# Substitutions in an antibody Fv modelled against a Polaribacter Hpt domain

Target, an Hpt domain-containing protein from Polaribacter: MITEQPNFTVIDKMSGGSSDVRVLILEVIKEEFPEEQKEYFYQLEQKNYKKLQEIVHKIKHKISTLGLEESYVIANNYEKNLRKESLELATDFKDILTIIENFVKKIS

Starting Fv: VH: EVHLLESGGNLVQPGGSLRLSCAASGFKGIVYGMSWVRQAPGKGLEWVSGVRPPGRDIDYADAVKGRFTITRDNSKNTLYLQMNSLRAEDTAIYYCAKSHYLLKYRGFDSWGQGTLVTVSS VL: DIQMTQSPSSLSASVGDRVTITCQASQDIGEETAWYQQKPGKAPELRIYDGYFYDTGVPSRFSGSGSGTDFTFTISSLQPEDIATYYCQQYQDTPFTFGPGTKVDIK

Structure prediction before any mutation:
């Protein structure tokens, strides 16, 4: 199962060591991720593969920002599966969403 | 809702100066890439200059290096383009644009309406 | 600098036709491309990013493909509101160069 946890390695490079910029990056993630997660489950229910691909693509880049290297590979492969209208890896992707959700709650 | 509003375009003689402004709302510009893109009358799009997070990664097209300066005022969420030593070939509509994704240029997903700069004797 | 070329420079097609525009980069840029639609008198609008994806409100008839140096933008069934100039752009490295544009008209 996925045991990877968010870290600040990527965010610290992006922020250039600035704590103010780091806080702003985290604020954007806290603002955007809950709506992206909500939209993901809605479009999964609607079986809208086109919109699923875009949502997963956006979340994939947040996964990368949070230093989740193994999760990024899974999300990238899930995105490719969605292009073929396949839900393979959807359960693994759901687990990744839970990891990020818990992290977002913790930093709130 | 993202909104970008350019201002400061005007008629100016060659050798003159102008300062363009882009007021941004609906996002925090310091955590997104922002650029100036221009379009001469009847011509294509030309990237002019951009700034990336954290706000110190600044680049210019060769045609404007040394004459144009891009700055960002984070307190006003405003992007500026100081244009000096203006030439006739700088005549264009100047657009302000925001990167599509957090912290990386992945296309410009939001554009202002543009502001017209005319350099003519 | 990374140069972008586009083909054709202009085209005319009938409503319902499939339209294909190609773009070539002077070096391998992976999937770091975008396609913009610019209607007369308006600012450009992003239609395709990272080679394949589109933002909210982009019609499903628009699609993109390609990787490396060769990229394609397709309108599967041309509509009157698609009259515009279309630009490709690379964003692998600065300057973030655009293609010269393709003007699309209805016959």
């Amino acid at each position: 199962m996925i045991t990877e946890q968010p870290n600040f390695t990527v965010i610290d490079k992006m922020s250039g060591g600035s704590s103010d910029v780091r806080v702003l990056i985290l604020e954007v993630i806290k603002e955007e991720f809950p709506e992206e997660q909500k939209e993901y489950f809605y479009q999964l229910e609607q079986k809208n593969y086109k919109k699923l691909q875009e949502i997963v693509h956006k979340i994939k880049h947040k996964i990368s920002t949070l230093g989740l290297e193994e999760s990024y590979v899974i999300a990238n492969n899930y995105e490719k599966n969605l292009r073929k209208e396949s839900l393979e890896l959807a359960t693994d992707f759901k687990d990744i969403l839970t990891i990020i959700e818990n992290f977002v709650k913790k930093i709130s | 809702e993202v909104h970008l509003l350019e201002s400061g375009g005007n008629l100016v003689q060659p050798g003159g100066s102008l300062r363009l402004s882009c007021a941004a709302s609906g996002f925090k510009g310091i955590v997104y890439g922002m650029s100036w893109v221009r379009q001469a009358p009847g011509k294509g799009l030309e990237w002019v200059s951009g700034v990336r997070p954290p706000g110190r990664d600044i680049d210019y097209a060769d045609a404007v290096k040394g004459r144009f300066t891009i700055t960002r005022d984070n307190s006003k969420n405003t992007l500026y383009l100081q244009m000096n030593s203006l030439r006739a070939e700088d005549t264009a509509i100047y657009y302000c644009a925001k990167s599509h994704y957090l912290l990386k240029y992945r296309g410009f997903d939001s554009w202002g309406q543009g502001t017209l700069v005319t350099v003519s004797s | 600098d990374i140069q972008m070329t586009q083909s054709p420079s202009s085209l005319s097609a009938s409503v319902g036709d499939r339209v294909t525009i190609t773009c070539q980069a002077s070096q391998d840029i992976g999937e770091e491309t975008a396609w913009y639609q610019q209607k007369p008198g308006k600012a450009p609008e992003l239609r395709i990013y990272d080679g394949y994806f589109y933002d909210t409100g982009v019609p499903s008839r628009f699609s993109g493909s390609g990787s490396g140096t060769d990229f394609t933008f397709t309108i599967s069934s041309l509509q009157p509101e698609d009259i515009a100039t279309y630009y490709c752009q690379q964003y692998q490295d600065t300057p973030f160069t655009f293609g010269p544009g393709t003007k699309v008209d209805i016959k």

The site is helical. One part is largely nonpolar and includes target M14, V21, L24, I25 and V28. The other is polar and includes target Q53, E54, H57, K58, H61, E79 and R83. Initially, the heavy-chain loops cover the first part and reach into the second, where light-chain CDR-L2 sits. Antibody residues are numbered sequentially along each chain.

All structures and binding changes here are computed, and none has been measured. Each trial is compared with the parent, the best design up to that point.

## Trial 1: heavy-chain L102G, light-chain Y49F/D50N

Heavy-chain L102, in CDR-H3, packs against target V28. Light-chain framework residue Y49 hydrogen-bonds to target E54 and rests on target H57, to which light-chain D50 hydrogen-bonds. Predicted affinity after these substitutions is greatly reduced, and the starting design remains the parent. No reliable pose emerges. A nonpolar side chain, a hydroxyl and a charge disappear together, so their separate costs are unknown.

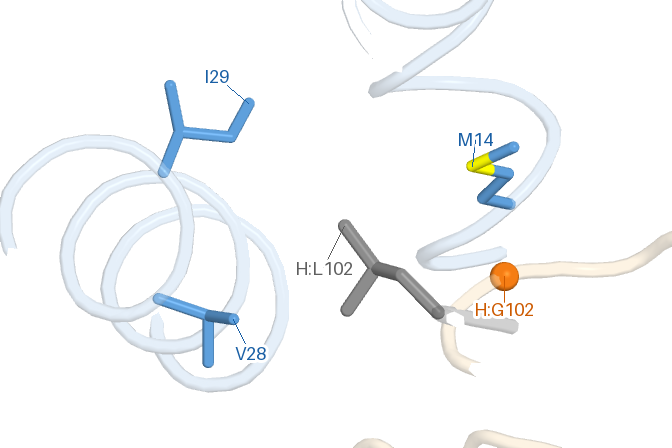
Heavy-chain L102G overlaid on the parent's pose near target M14, V28 and I29, with the old side chain gray, the new one orange and target residues blue. Dashes in these pictures mark polar contacts in a single prediction; the text counts only contacts that most of the models share.

## Trial 2: heavy-chain D57K, light-chain F53Y/Y54S

Heavy-chain D57, in CDR-H2, has no persistent target contact. In CDR-L2, light-chain F53 lies against target Q53, H57 and E79, and light-chain Y54 against target K50. The modelled interface is plausibly more stable afterward, and this variant becomes the parent.

Light-chain Y53 packs against target Q53, E54 and H57 and hydrogen-bonds to target E79 and R83. Light-chain S54 only grazes target E54, heavy-chain K57 stays out of contact, and heavy-chain L103 loses target I25. The tyrosine hydroxyl, able to donate and accept hydrogen bonds, is a likely contributor, though this trial does not isolate it.

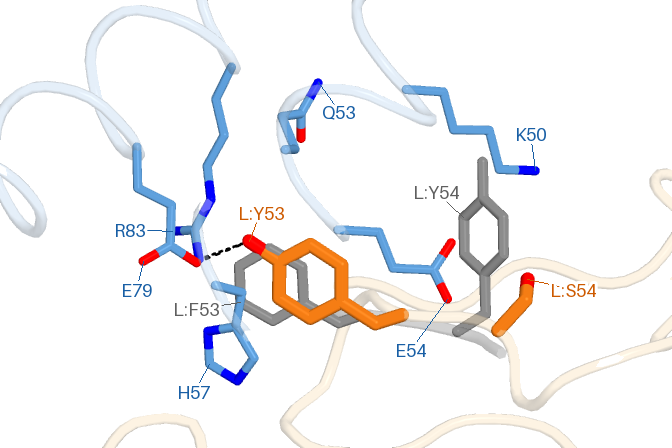
Light-chain F53Y/Y54S with target K50, Q53, E54, H57, E79 and R83.

## Trial 3: heavy-chain P53K/P54S, light-chain Y53E

In CDR-H2, heavy-chain P53 brushes target M14 and heavy-chain P54 packs against it, while light-chain Y53 bonds to target E79 and R83. These substitutions are predicted to make the Fv bind far worse, and the parent is kept. The pose is uncertain. Removing the prolines may loosen the loop, and glutamate would bring negative charge near target E54 and E79.

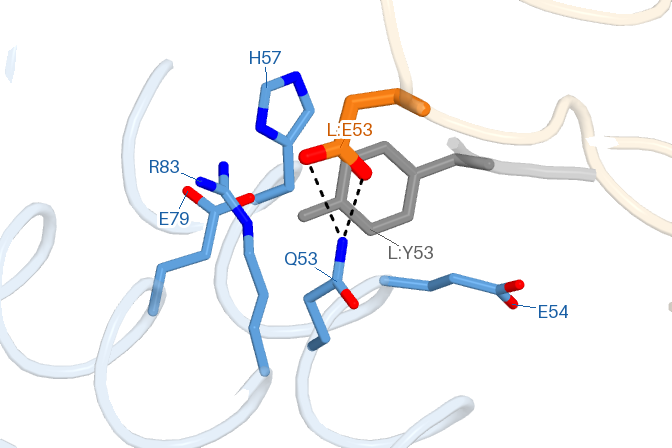
Light-chain Y53E with target Q53, E54, H57, E79 and R83.

## Trial 4: light-chain D50S/Y53E

Light-chain D50 and Y53 both lie against target H57, with the aspartate hydrogen-bonding to it. With both replaced, the Fv's hold is expected to loosen sharply, so the parent stays. The Fv cannot be placed reliably, perhaps because a short serine and a ringless glutamate leave the histidine poorly covered.

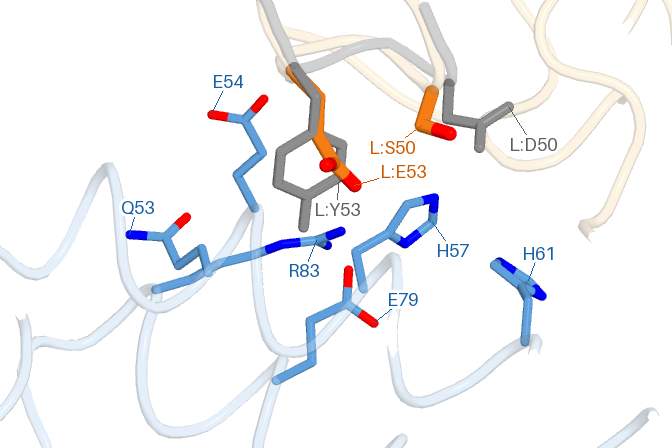
Light-chain D50S/Y53E overlaid on the parent's pose, with target Q53, E54, H57, H61, E79 and R83.

## Trial 5: light-chain S54V

Light-chain S54 makes only glancing contact with target E54. The complex is predicted to stay about as stable as before, and valine is not adopted. It grazes the same glutamate, suggesting that a small side chain here lies at the edge of the interface, where its polarity matters little.

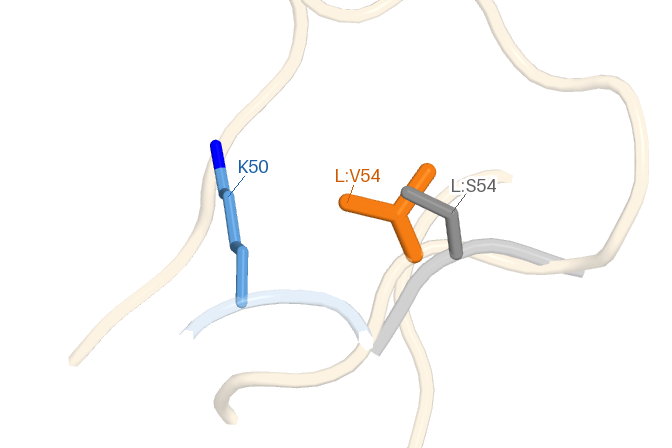
Light-chain S54V with target K50.

## Trial 6: heavy-chain Y101F, light-chain Y53K

Heavy-chain Y101, in CDR-H3, has no stable contact in this parent, whereas light-chain Y53 reaches from target H57 to E79 and R83. Under these substitutions, predicted affinity goes down steeply, and both are dropped. No dependable pose is found. Lysine might suit the nearby glutamates, but it lacks a flat packing surface and could repel target R83. The heavy-chain change may also contribute.

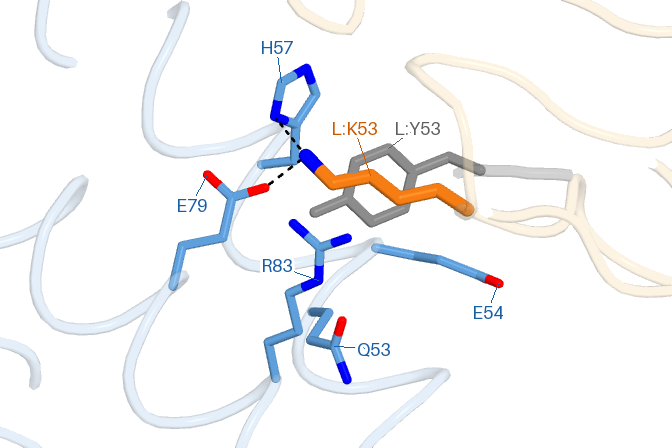
Light-chain Y53K with target Q53, E54, H57, E79 and R83.

## Trial 7: light-chain Y52R

Light-chain Y52, in CDR-L2, packs against target R83. Predicted affinity after Y52R is improved, and the variant becomes the parent. The arginine still packs against target R83, now with like charges close together, and heavy-chain V31 loses target I25. Arginine side chains can stack despite their charge, but these contacts do not explain the gain.

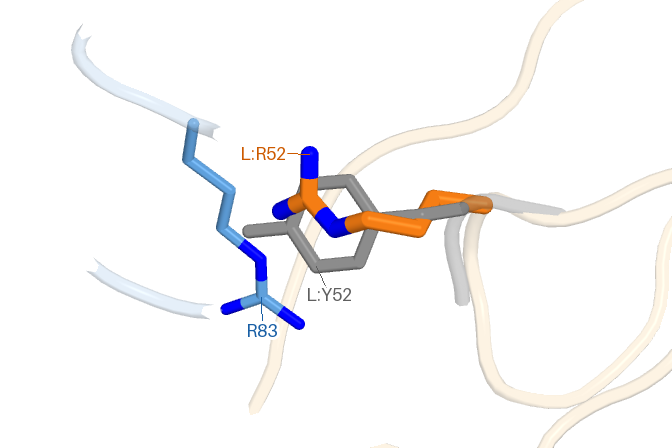
Light-chain Y52R with target R83.

## Trial 8: light-chain E31Y/R52Y/Y53Q

All three light-chain residues meet target R83: E31, in CDR-L1, through a salt bridge, R52 through packing and Y53 through a hydrogen bond. The modelled interface is plausibly much less stable afterward, and the parent stands. There is no trustworthy pose. The variant undoes the previous substitution and removes a countercharge and a ring, any of which could matter.

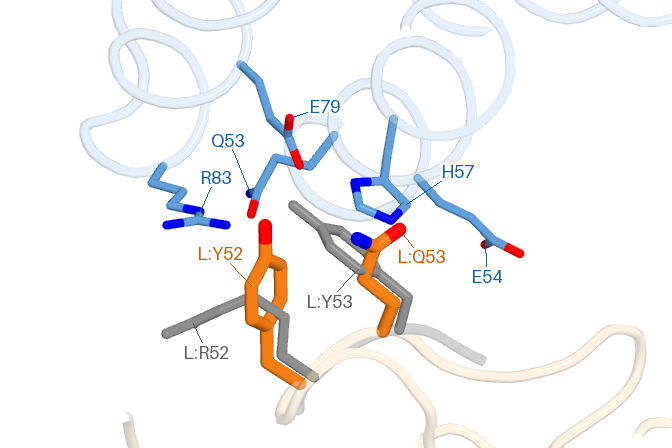
Light-chain R52Y/Y53Q overlaid on the parent's pose, with target Q53, E54, H57, E79 and R83.

## Trial 9: light-chain Y53L

Light-chain Y53 packs against target Q53, E54 and H57 and bonds to target E79 and R83. Y53L is predicted to make the Fv bind worse and is discarded.

The pose shifts, leaving leucine against target K50 and E54 with neither hydrogen bond. Heavy-chain R106 leaves target H61, heavy-chain V31 trades target L24 for I25, and heavy-chain Y32 gains target V28 and E32. Nonpolar bulk alone seems insufficient to anchor this position.

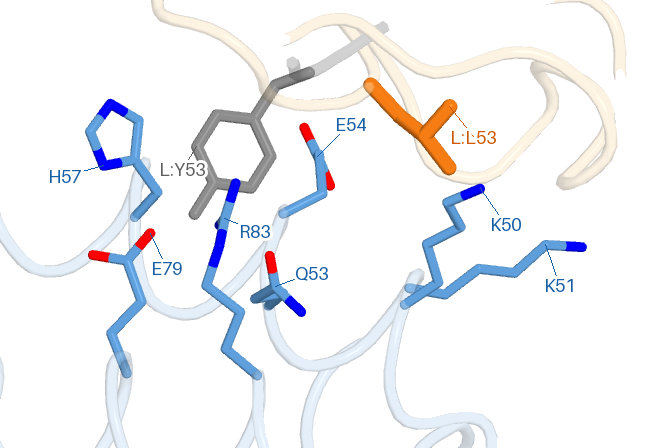
Light-chain Y53L with target K50, K51, Q53, E54, H57, E79 and R83.

## Trial 10: heavy-chain K28N/K104S, light-chain Y53S

Heavy-chain K28, in CDR-H1, rests on target L24, and heavy-chain K104, in CDR-H3, skims target H61. Light-chain Y53 spans the polar patch. With these substitutions present, the hold is expected to loosen greatly, and the parent is retained.

Heavy-chain N28 only brushes target L24, and heavy-chain S104 has no lasting contact. Light-chain S53 packs against target H57 alone, and light-chain E31 loses its salt bridge. Contacts gained elsewhere do not compensate. Serine keeps a hydroxyl but is probably too short to reach target E79 and R83.

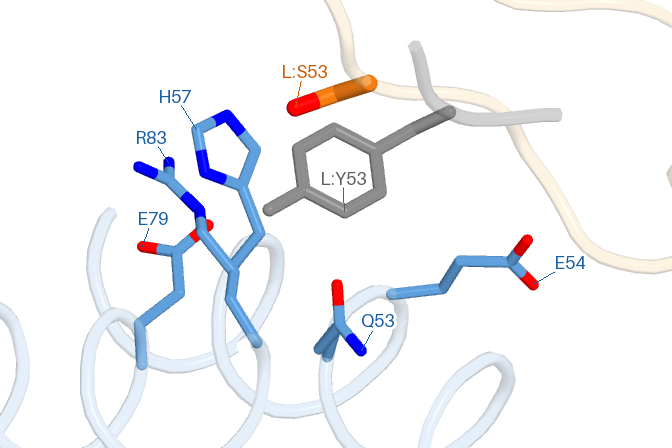
Light-chain Y53S with target Q53, E54, H57, E79 and R83.

## Trial 11: heavy-chain V31W, light-chain Y49M/Y53F

Heavy-chain V31, in CDR-H1, packs against target L24. Light-chain Y49 lightly touches target E54, H57 and K58, and light-chain Y53 bonds to target E79 and R83. Owing to these substitutions, the modelled complex weakens severely, and none is kept. The pose is unresolved. Tryptophan may crowd the helix, while both light-chain changes remove hydroxyls from the polar patch.

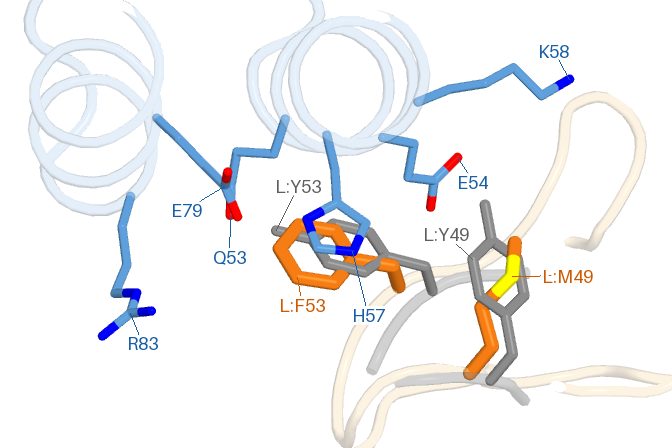
Light-chain Y49M/Y53F with target Q53, E54, H57, K58, E79 and R83.

## Trial 12: heavy-chain P54V

Heavy-chain P54 sits against target M14 and V21. Under P54V, predicted affinity goes up, making this variant the parent. Valine keeps both contacts and adds target S15. Heavy-chain V31 moves from target L24 to I25, and heavy-chain R106 loses its hydrogen bond to target H61. A branched side chain on a freer backbone may fit this mostly nonpolar surface more closely.

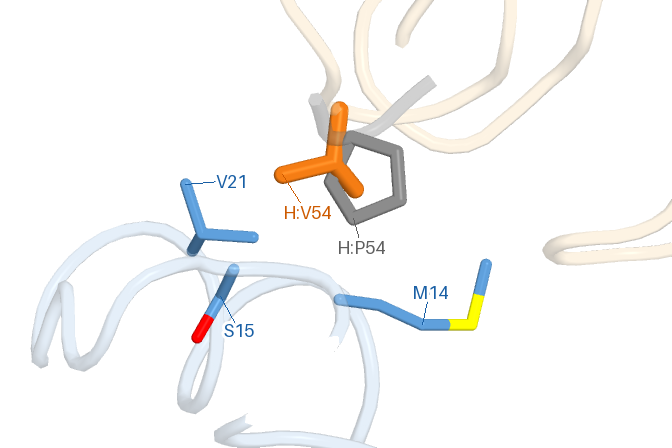
Heavy-chain P54V with target M14, S15 and V21.

## Trial 13: heavy-chain V54Q/R106T

Heavy-chain V54 covers target M14, S15 and V21, and heavy-chain R106, in CDR-H3, lies against target H61. Predicted affinity after the pair is essentially unchanged, and the parent stays. Glutamine retains only target S15, threonine makes no regular contact, and heavy-chain I30 picks up target V21. Either that gain offsets the losses or the lost contacts are worth little.

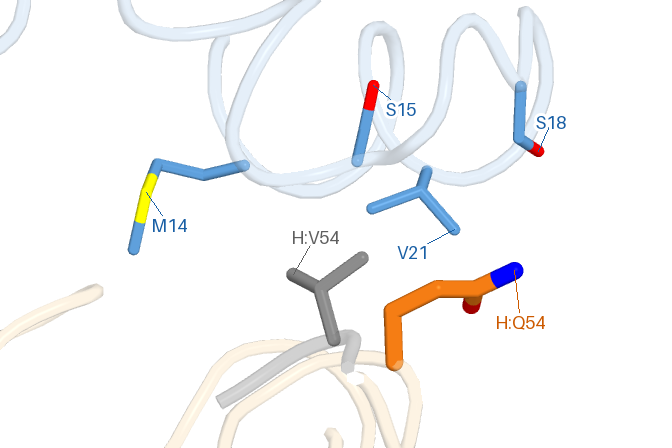
Heavy-chain V54Q with target M14, S15, S18 and V21.

## Trial 14: heavy-chain Y101H, light-chain Y49L/S54H

Heavy-chain Y101 now packs against target K58 and H61. Light-chain Y49 grazes target H57 and K58, and light-chain S54 grazes target E54. The modelled interface is plausibly less stable afterward, so the variant is set aside.

Heavy-chain H101 packs against and hydrogen-bonds to target H61, and light-chain H54 bonds to target E54. However, both heavy-chain H101 and light-chain L49 miss target K58, and light-chain D55 loses its salt bridge to it. Releasing that lysine may cost more than the new bonds return.

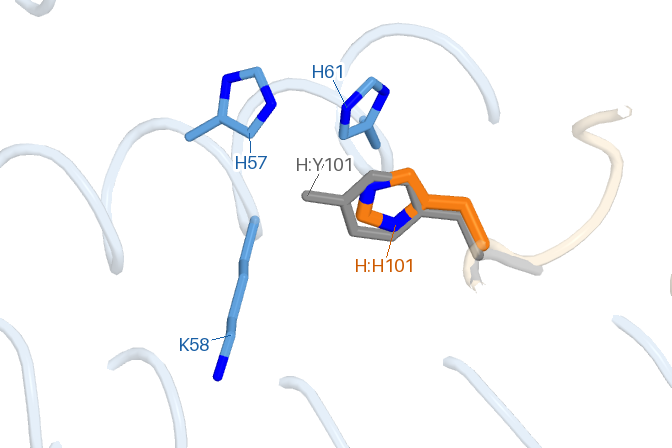
Heavy-chain Y101H with target H57, K58 and H61.

## Trial 15: heavy-chain V31L/G33F

In CDR-H1, heavy-chain V31 packs against target I25, while heavy-chain G33 has no sustained contact. The pair is predicted to make the Fv bind better and is carried into the parent. Leucine reaches both target L24 and I25, phenylalanine stays off the target, and heavy-chain V54 loses target M14. Fuller nonpolar packing is a plausible cause, though phenylalanine could act indirectly by shaping the loop.

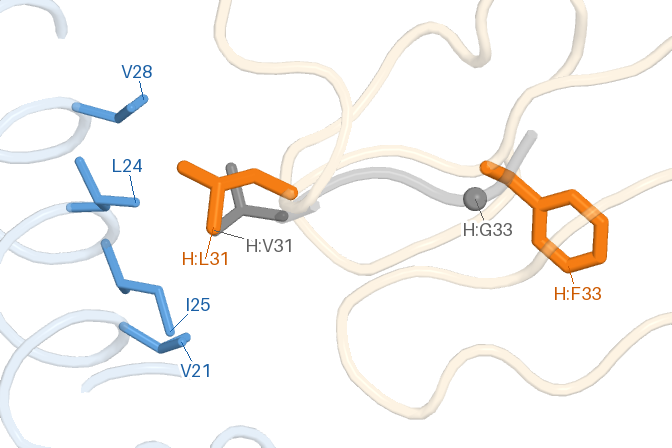
Heavy-chain V31L/G33F with target V21, L24, I25 and V28.

## Trial 16: heavy-chain L31F, light-chain R52F

Heavy-chain L31 lies across target L24 and I25, and light-chain R52 against target R83. With both phenylalanines present, the hold is expected to loosen substantially, and the parent remains.

Heavy-chain F31 adds target V28, and light-chain F52 packs against target R83 without the like charge. Heavy-chain V54 regains target M14, while heavy-chain K28 loses target L24. These contacts do not account for so large a decline, although it agrees with the earlier preference for arginine over an aromatic ring at light-chain 52.

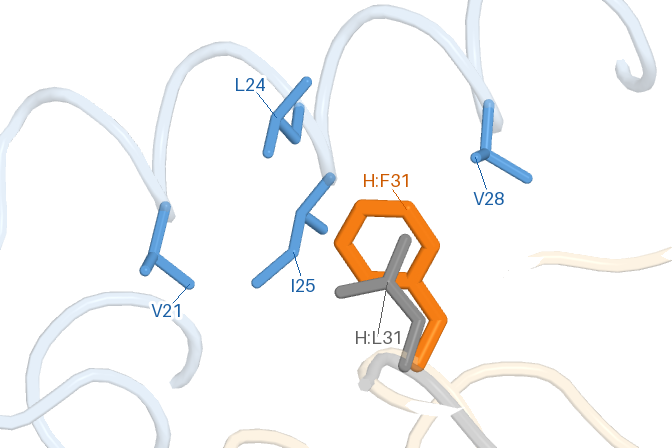
Heavy-chain L31F with target V21, L24, I25 and V28.

## Trial 17: light-chain Y53F

Light-chain Y53 combines ring packing with hydrogen bonds to target E79 and R83. Owing to Y53F, the modelled complex weakens, and tyrosine is retained. Phenylalanine still packs against target Q53, E54 and H57, and heavy-chain V54 regains target M14, but the hydrogen bonds vanish. Since only the hydroxyl is removed, those bonds very likely contribute.

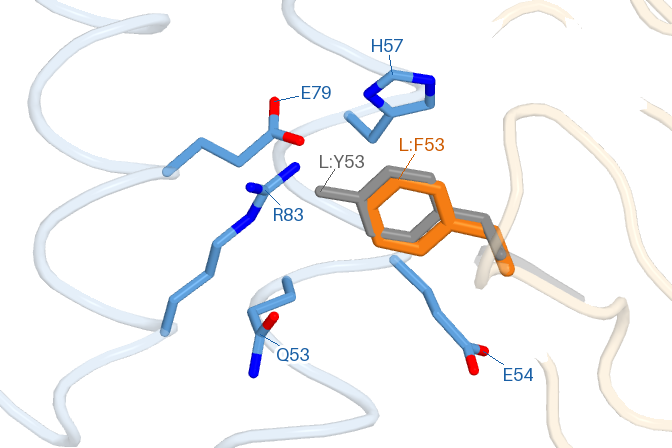
Light-chain Y53F with target Q53, E54, H57, E79 and R83.

## Trial 18: heavy-chain Y101N/K104E

Heavy-chain Y101 packs against target K58 and H61, and heavy-chain K104 brushes target H61 and S64. Under this pair, predicted affinity goes down, and the parent is kept. Glutamate hydrogen-bonds to target H61, but asparagine only skims that residue and loses target K58. As in trial 14, a new bond seems not to repay the lost tyrosine packing.

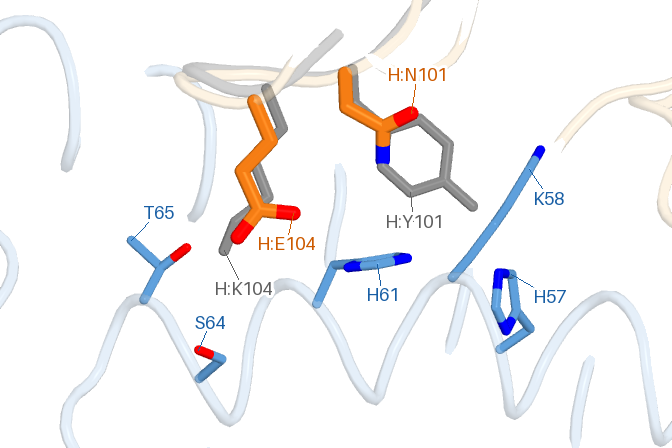
Heavy-chain Y101N/K104E with target H57, K58, H61, S64 and T65.

## The final design

The best design comes from trial 15 and carries heavy-chain V31L/G33F/P54V/D57K and light-chain Y52R/F53Y/Y54S. It is predicted to bind far better than the starting Fv, with a confidently modelled interface.

Final Fv: VH: EVHLLESGGNLVQPGGSLRLSCAASGFKGILYFMSWVRQAPGKGLEWVSGVRPVGRKIDYADAVKGRFTITRDNSKNTLYLQMNSLRAEDTAIYYCAKSHYLLKYRGFDSWGQGTLVTVSS VL: DIQMTQSPSSLSASVGDRVTITCQASQDIGEETAWYQQKPGKAPELRIYDGRYSDTGVPSRFSGSGSGTDFTFTISSLQPEDIATYYCQQYQDTPFTFGPGTKVDIK

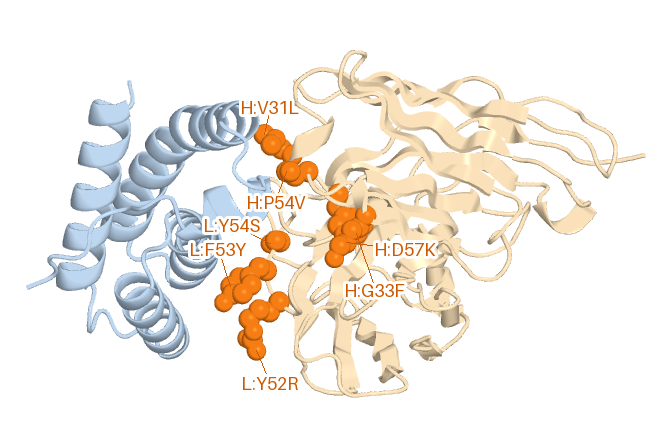
The final complex, with the target pale blue, the Fv pale orange and side chains that differ from the start as orange spheres.

## What the target wants from a binder

On the polar patch, the predictions favor tyrosine at light-chain 53, with its ring against target Q53, E54 and H57 and its hydroxyl reaching target E79 and R83. Every variant replacing it fares worse. They also favor arginine at light-chain 52, for unclear reasons. Acidic light-chain D50 and D55 pair with target H57 and K58, and heavy-chain Y101 covers target K58 and H61, although none of these is tested alone.

On the nonpolar patch, the predictions favor medium-sized aliphatic side chains: heavy-chain L31 on target L24 and I25, heavy-chain L102 on target V28, and heavy-chain L103 on target M14 and I25. Valine outperforms proline at heavy-chain 54, beside target S15. That position, heavy-chain 106 and light-chain 54 appear to allow some variation.

The predictions argue against losing the ring or hydroxyl at light-chain 53 and, on evidence from combined substitutions, against aromatic bulk at heavy-chain 31 or trading contact with target K58 for new hydrogen bonds.